Interviewer: The target is the bacterial ribonuclease VapC: MNKFVLDASVVLAFLNREPGFETIAALLEEAAISAVNVAEAATKLADKGANRIQETIRELKLEIMDFDEHLAYRAAALRRATRKTGLSLGDRACLATAQKLGVPAVTADRKWAQLRLDVEIQVVR

The starting antibody Fv, numbered sequentially along each chain, is: VH: QVQLQESGPGLVKPSQTLSLTCSFSGFSLSTSDVRVGWIRQPSGKGLEWLAHISFRWPDLYNPSLKSRLTISKDTSKNQVSLKITSVTAADTAVYFCARRSGPGLTFNSWGQGTLVTVSS VL: DIQMTQSTSSLSASVGDRVTITCRASQSVYGDLNWYQQKPGKAVKLLIYWNNKLQSGVPSRFSGSGSGTDYTLTISSLQQEDFATYFCQQDLELPKTFGQGTKLEIK

Structure prediction before any mutation:
Amino acid sequence: MNKFVLDASVVLAFLNREPGFETIAALLEEAAISAVNVAEAATKLADKGANRIQETIRELKLEIMDFDEHLAYRAAALRRATRKTGLSLGDRACLATAQKLGVPAVTADRKWAQLRLDVEIQVVR
Amino acid sequence: QVQLQESGPGLVKPSQTLSLTCSFSGFSLSTSDVRVGWIRQPSGKGLEWLAHISFRWPDLYNPSLKSRLTISKDTSKNQVSLKITSVTAADTAVYFCARRSGPGLTFNSWGQGTLVTVSS
Amino acid sequence: DIQMTQSTSSLSASVGDRVTITCRASQSVYGDLNWYQQKPGKAVKLLIYWNNKLQSGVPSRFSGSGSGTDYTLTISSLQQEDFATYFCQQDLELPKTFGQGTKLEIK
């Protein structure tokens, strides 16, 4: 059973061995991620010239969640509450997925701490 | 087993502050995936969401009532409280507390409600 | 705010009937719609969330459907314990808003 939904920043912080990545390793065992956030992470790996992107992401063993029509409109509705913080579509996909599962959204982006949303947010930096 | 129970004054005079307490068991606000909220129902009418609170995140309030509402918690006592200032007859209702959690973050467990009447 | 309207305030039916209860939102809620059951003196009970997901422990005779602004709760074979008031609720945005209720009564 998944206890967290991760955004792309957490996955990248782990893969780059950023400070605190050991704490992230424990989260991966019980985490899901939106396919939108997988696309974001994969894109940044491709930009760096990585060769084995799908294998790298699959080795994290995250449950990858489809981003369906309900989640799309939930993510759109989150725009109003997140406009001043400047969250991307991918960030809002993460939040919508966390709400669907009823679990916290986890990010390495400290500006999410300002958010006042109907979903729990944990910042891992 | 999750249980919630509301307690309140029964009768409040206009212009006073209404104070309500929700006592709950079978869960704790010390986890990050649970919220407790207040919903009210005037006689013969629909339900109106008022506010909810969690362990770490700030309170959320119905914007139309926000200036008169304060939600607070005592995590060690498993209690959540609501205050409504400057009450009028329009605040007469049955007041429910409910747990908001789980898939979809729904109001999935409710108390039985407590009637509050605002009358001179 | 998103207003939720249940146009029928009271509905009469017999045990065994198939019953539908309708709910309309003032703007599209994209399936972020829940259904609750209320009986006098009892705690309100969640039945359906996200339009068509059955809450754990709720009998399978309850189902939800709809899209956009128009949603329905269906009870496929009415039982004695199903006589209650039913509320829809949108969960798309704040404030969370409810319909005024449909009371299901014995014919």
């Amino acid at each position: 059973m998944n206890k967290f939904v991760l955004d792309a920043s957490v996955v990248l912080a782990f893969l780059n061995r950023e400070p605190g990545f050991e704490t992230i390793a424990a989260l991966l065992e019980e985490a899901a991620i939106s396919a939108v956030n997988v696309a974001e992470a994969a894109t940044k790996l491709a930009d760096k010239g990585a060769n084995r992107i799908q294998e790298t992401i699959r080795e994290l063993k995250l449950e990858i969640m489809d981003f369906d029509e309900h989640l799309a409109y939930r993510a759109a509705a989150l725009r109003r509450a997140t406009r001043k913080t400047g969250l991307s579509l991918g960030d809002r996909a993460c939040l919508a997925t966390a709400q669907k599962l009823g679990v916290p959204a986890v990010t390495a982006d400290r500006k999410w701490a300002q958010l006042r949303l109907d979903v729990e947010i944990q910042v891992v930096r | 087993q999750v249980q919630l129970q509301e307690s309140g004054p029964g009768l409040v005079k206009p212009s006073q502050t209404l104070s309500l307490t929700c006592s709950f068991s079978g869960f704790s606000l010390s986890t990050s995936d649970v919220r407790v909220g207040w919903i009210r129902q005037p006689s013969g009418k629909g339900l109106e969401w008022l506010a909810h609170i969690s362990f770490r995140w700030p309170d959320l309030y119905n914007p139309s009532l926000k200036s008169r509402l304060t939600i607070s918690k005592d995590t060690s006592k498993n209690q959540v409280s609501l205050k409504i200032t400057s009450v009028t007859a329009a605040d007469t209702a049955v007041y429910f507390c409910a747990r908001r959690s789980g898939p979809g973050l729904t109001f999935n467990s409710w108390g039985q409600g407590t009637l509050v009447t605002v009358s001179s | 705010d998103i207003q939720m309207t249940q146009s029928t305030s009271s509905l009469s039916a017999s045990v065994g009937d198939r019953v539908t209860i309708t709910c309309r939102a003032s703007q599209s809620v994209y399936g972020d719609l829940n259904w609750y059951q209320q009986k006098p003196g009892k705690a309100v009970k969640l039945l359906i969330y996200w339009n068509n997901k059955l809450q754990s422990g709720v009998p399978s005779r309850f189902s939800g459907s709809g899209s956009g602004t128009d949603y329905t709760l269906t009870i496929s074979s009415l039982q004695q314990e199903d006589f209650a008031t039913y509320f829809c609720q949108q969960d798309l945005e704040l404030p969370k808003t409810f319909g005024q209720g449909t009371k299901l009564e014995i014919k």

Designer: Every structure and outcome here comes from computational prediction, and none from an experiment.

Interviewer: Does heavy D33Y hurt predicted binding?

Designer: No, it helps, and this design becomes the parent. The aspartate in CDR-H1 only grazes target G102, while tyrosine rests against target F4 and P104. An aromatic ring probably suits that nonpolar patch better than a charge does. Heavy W57 also gains a hydrogen bond to the target V119 backbone.

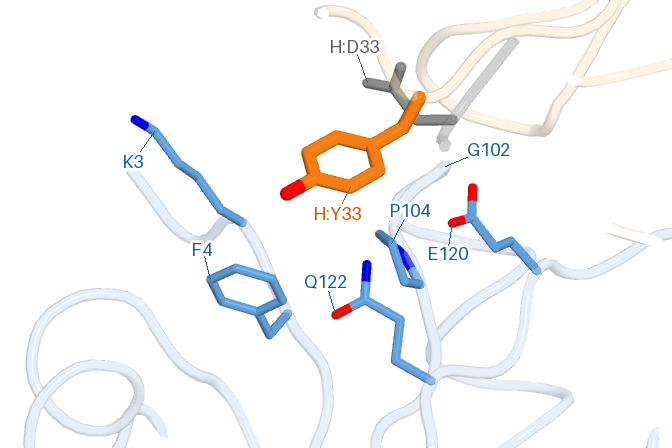
Heavy D33Y, with the old side chain gray, the new one orange, and target residues including F4, G102 and P104 blue. Each close-up shows one of several predicted models, with close polar atoms joined by dashes; the text counts only contacts that most of the models share.

Interviewer: Suppose I claim light D32S binds better than the parent. Do you agree?

Designer: I agree, it is predicted to, and it carries forward. The CDR-L1 aspartate has a salt bridge with target R74 and a hydrogen bond to target H70; serine hydrogen-bonds to R74 instead. Heavy G104 gains a backbone bond with target Q99, and contacts around target D118 rearrange, so the benefit may not be purely local.

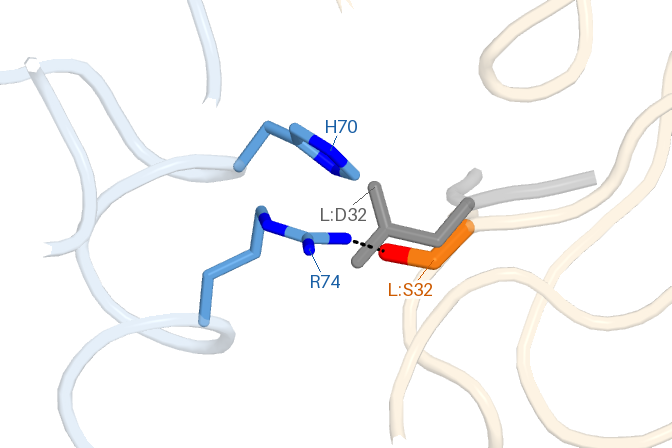
Light D32S beside target H70 and R74.

Interviewer: Is heavy L105I better, worse or a tie?

Designer: Worse in the prediction, so leucine stays. In CDR-H3, it lies against target G102 and V119, whereas isoleucine meets target Q99, D118 and V119. Heavy W57 loses its hydrogen bonds to the target backbone, suggesting that branching nearer the main chain disturbs the surrounding fit.

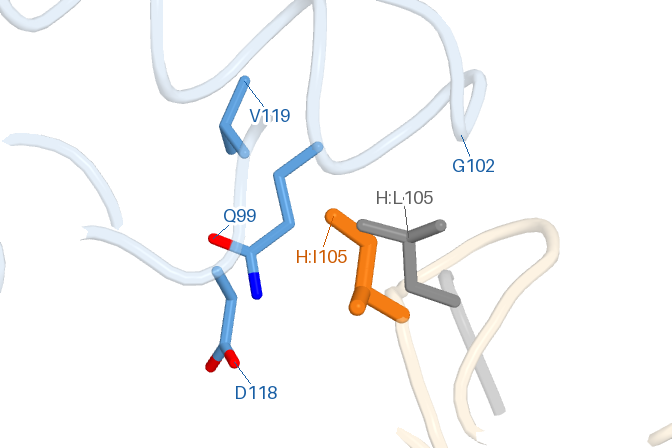
Heavy L105I with target Q99, G102, D118 and V119.

Interviewer: Does heavy P103Y weaken binding?

Designer: No, predicted binding is essentially unchanged, and the parent stands. This CDR-H3 proline skims target residues Q99 through G102. Tyrosine settles against target L101, but some heavy-chain contacts with target D118 disappear, perhaps cancelling the gain.

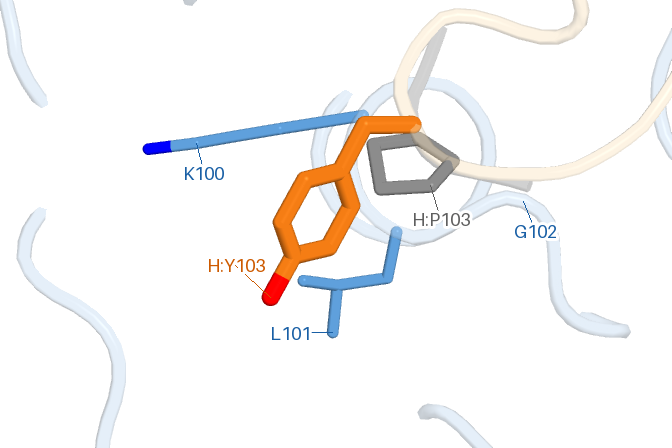
Heavy P103Y near target K100, L101 and G102.

Interviewer: Heavy R100Q beats the parent: agree or disagree?

Designer: Disagree; the two are computed to be about equal, so arginine remains. Glutamine gives up this CDR-H3 salt bridge with target D118 and hardly reaches that residue. Heavy H52 gains contact with D118, and light D91 no longer puts a like charge nearby, which may compensate.

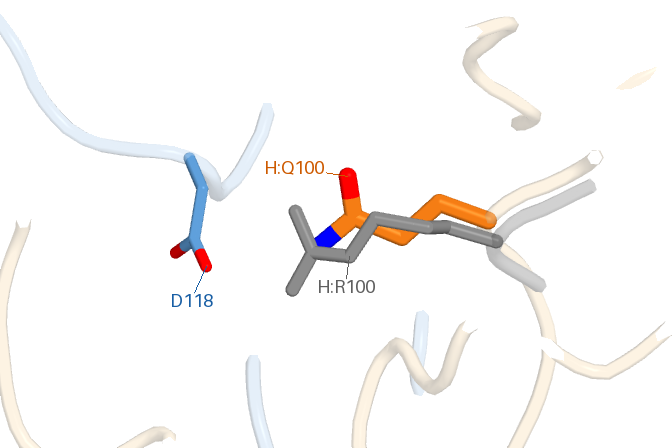
Heavy R100Q with target D118.

Interviewer: How would you tag light W50H: better, worse or tie?

Designer: Worse, as modelled, and it is dropped. The CDR-L2 tryptophan spreads across target H70, R74, Q99 and K100, while histidine merely brushes R74. The smaller ring seems unable to cover this surface, and the backbone bond between heavy G104 and target Q99 goes too.

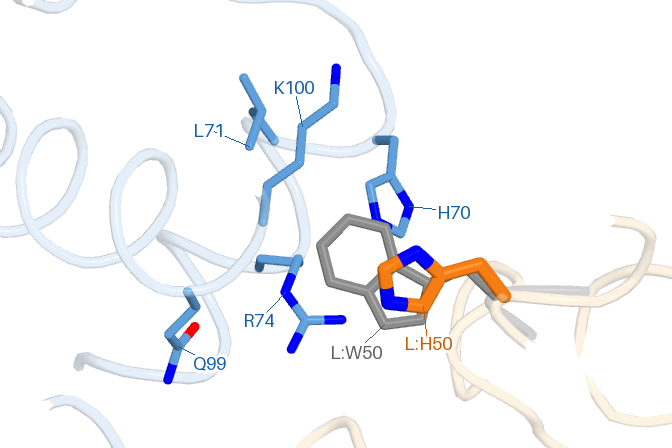
Light W50H among target H70, L71, R74, Q99 and K100.

Interviewer: Does heavy P103D hurt binding?

Designer: Yes, predicted binding is far worse, so proline stays. Aspartate makes only glancing contact with target K100. Heavy G104 loses its bond with target Q99, and heavy L60 and R100 lose packing against target D118. Tyrosine is tolerated here, so I suspect a poorly paired charge more than the loss of proline's rigidity.

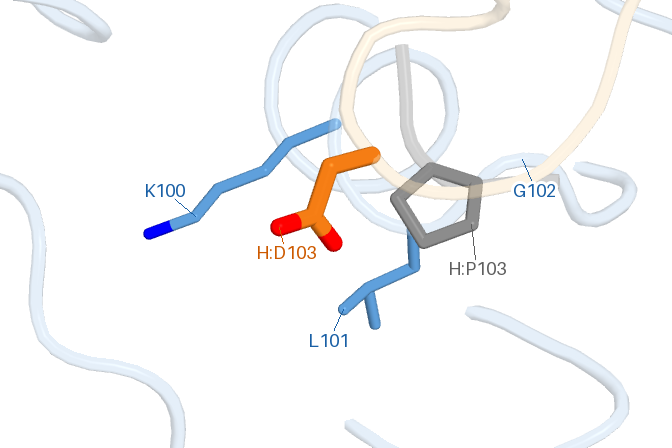
Heavy P103D near target K100, L101 and G102.

Interviewer: Would you agree that light K96R makes a better binder?

Designer: No, it is predicted to be about equal, and lysine is kept. Either side chain in CDR-L3 forms a salt bridge with target D118. Arginine also brings its positive charge near target R74, with no evident net cost.

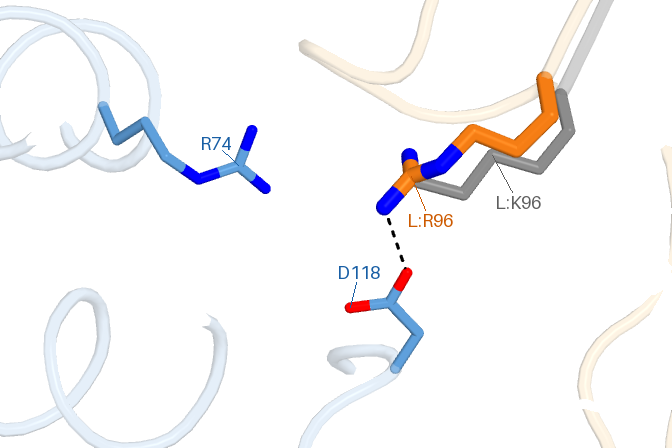
Light K96R with target R74 and D118.

Interviewer: Better, worse or tie for heavy G102F?

Designer: Far worse by prediction, so the parent holds. This CDR-H3 glycine lightly touches L101 and G102 of the target. The phenylalanine design cannot be placed reliably, so contacts offer no explanation. The loop may need glycine's small size or flexibility.

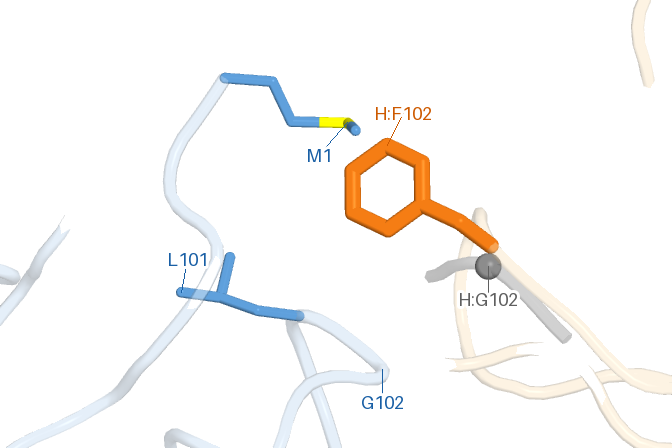
Heavy G102F with the target's M1, L101 and G102.

Interviewer: Does heavy Y33D harm binding?

Designer: Yes, it lowers predicted binding, and tyrosine stays. Returning to aspartate trades packing against target P104 for a faint touch on target G102. Heavy S32 picks up contact with P104, but several contacts with target D118 vanish. The preference for the ring thus persists with light S32 present.

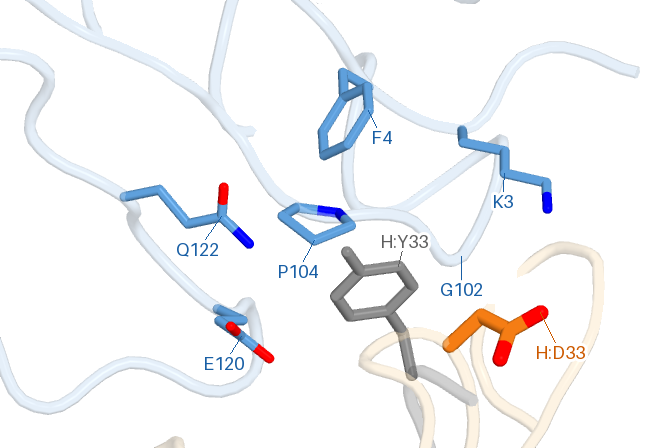
Heavy Y33D with target residues including F4, G102 and P104.

Interviewer: Say I claim heavy P58H improves on the parent. Agree?

Designer: Agreed, it is expected to bind better and becomes the parent. Proline in CDR-H2 simply leans on target R116. Histidine keeps that contact and adds hydrogen bonds to R116 and the target A113 backbone, while heavy H52 gains one to target D118. These polar contacts plausibly outweigh some packing lost elsewhere.

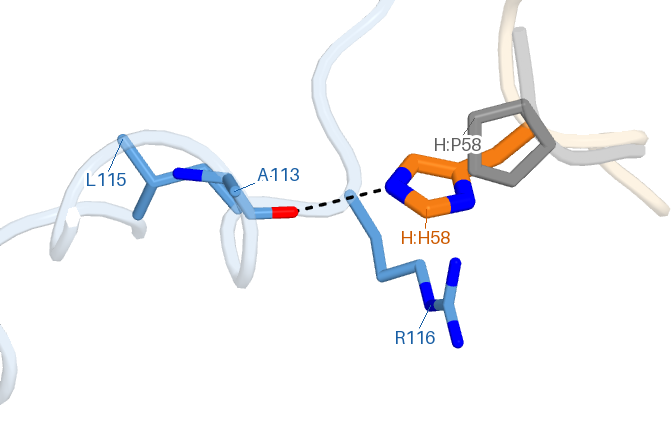
Heavy P58H beside target A113, L115 and R116.

Interviewer: Which label fits heavy W57H: better, worse or tie?

Designer: A predicted tie, so tryptophan remains. Histidine in this CDR-H2 position still lies against target E120 and I121 but loses the hydrogen bonds to the backbone of target L117 and V119. New contacts may offset that: heavy Y33 with target F4 and Q122, and heavy R35 with the L117 backbone.

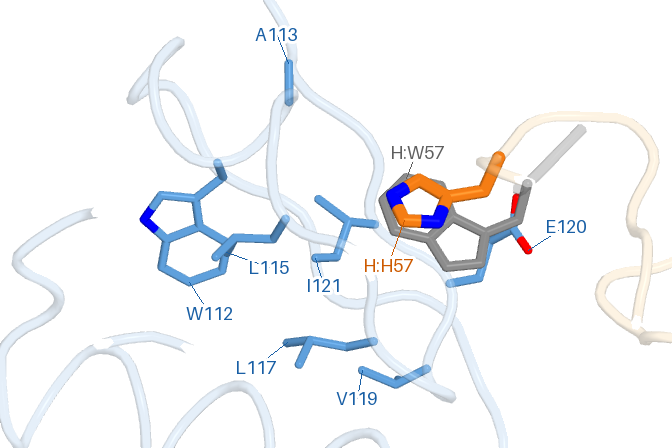
Heavy W57H with target residues including L117, V119, E120 and I121.

Interviewer: On this parent, does heavy P103D hurt?

Designer: Yes, computed binding is worse, and proline is retained. Aspartate again scarcely reaches target K100, and the backbone bond from heavy G104 to target Q99 again disappears. That repeated loss suggests aspartate unsettles how the loop meets the target.

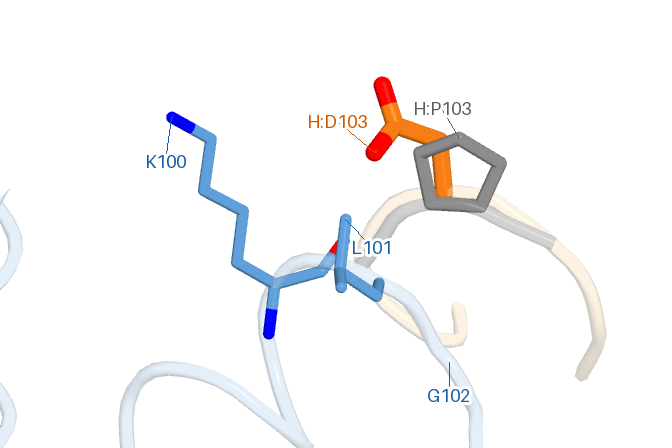
Heavy P103D alongside target K100, L101 and G102.

Interviewer: Light Y30M binds better than the parent: do you agree?

Designer: I disagree; the prediction is about level, and tyrosine stays. Both residues in CDR-L1 sit against target Y73, so an aromatic ring seems optional. Hydrogen bonds from light residues 30 and 32 to target H70 are lost, perhaps balanced by added heavy-chain packing.

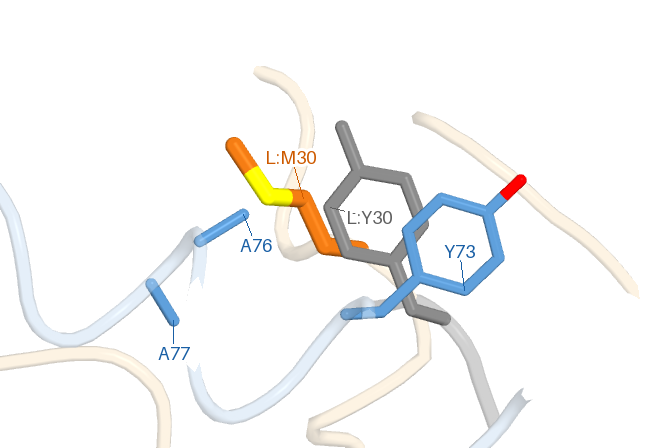
Light Y30M near target Y73, A76 and A77.

Interviewer: Would you call heavy L60F better, worse or a tie?

Designer: Better, as predicted, and it is kept. Leucine in CDR-H2 contacts target R116, whereas phenylalanine extends along target R116, L117 and D118. The broader ring probably covers this loop more fully, although heavy H58 loses its bond to the target A113 backbone.

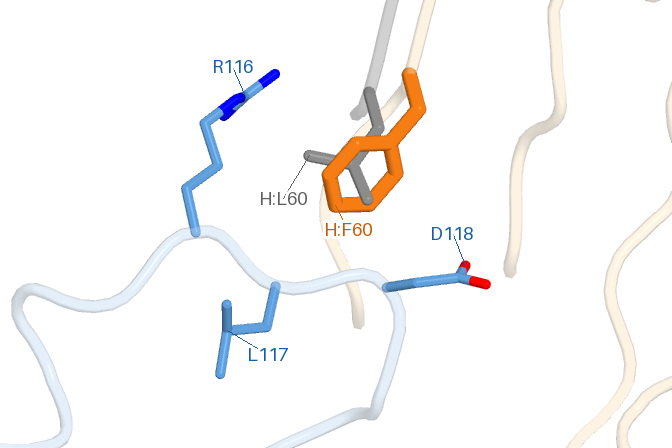
Heavy L60F with target R116, L117 and D118.

Interviewer: Which design ranks highest overall?

Designer: The one combining heavy D33Y, P58H and L60F with light D32S. It has a confidently modelled interface and is predicted to bind far better than the start: VH: QVQLQESGPGLVKPSQTLSLTCSFSGFSLSTSYVRVGWIRQPSGKGLEWLAHISFRWHDFYNPSLKSRLTISKDTSKNQVSLKITSVTAADTAVYFCARRSGPGLTFNSWGQGTLVTVSS VL: DIQMTQSTSSLSASVGDRVTITCRASQSVYGSLNWYQQKPGKAVKLLIYWNNKLQSGVPSRFSGSGSGTDYTLTISSLQQEDFATYFCQQDLELPKTFGQGTKLEIK

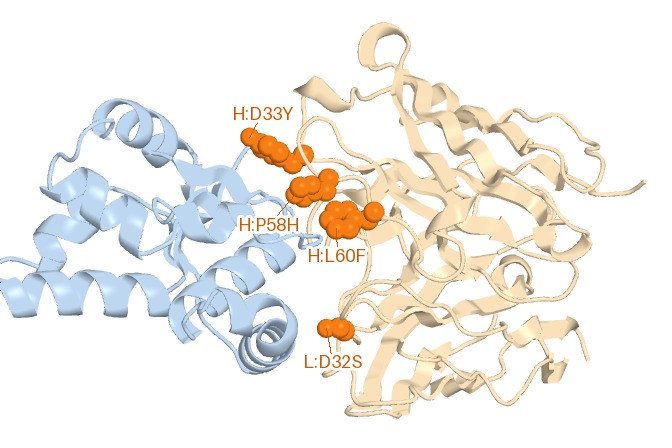
The whole final complex, with the target pale blue, the binder pale orange, and side chains that differ from the start as orange spheres.

Interviewer: What does this target want from a binder?

Designer: The predictions favor rings and hydrogen bonds along the target stretch from R116 to I121, supplied by heavy W57, H58 and F60. Target D118 sits among positive or polar partners: heavy R35, H52 and R100, and light K96. There is some latitude, since heavy W57H, heavy R100Q and light K96R each tie.

They also favor an aromatic residue at heavy 33 against target F4 and P104, and the broad ring of light W50 across target H70, R74, Q99 and K100. At light 32, neutral serine does better than aspartate, even beside target R74. At light 30, either tyrosine or methionine can cover target Y73.

In CDR-H3, they favor keeping heavy G102 and L105, with the heavy G104 backbone bonded to target Q99 and K100. The substitutions to avoid, by these predictions, are phenylalanine at heavy 102, aspartate at heavy 33 or 103, isoleucine at heavy 105 and histidine at light 50.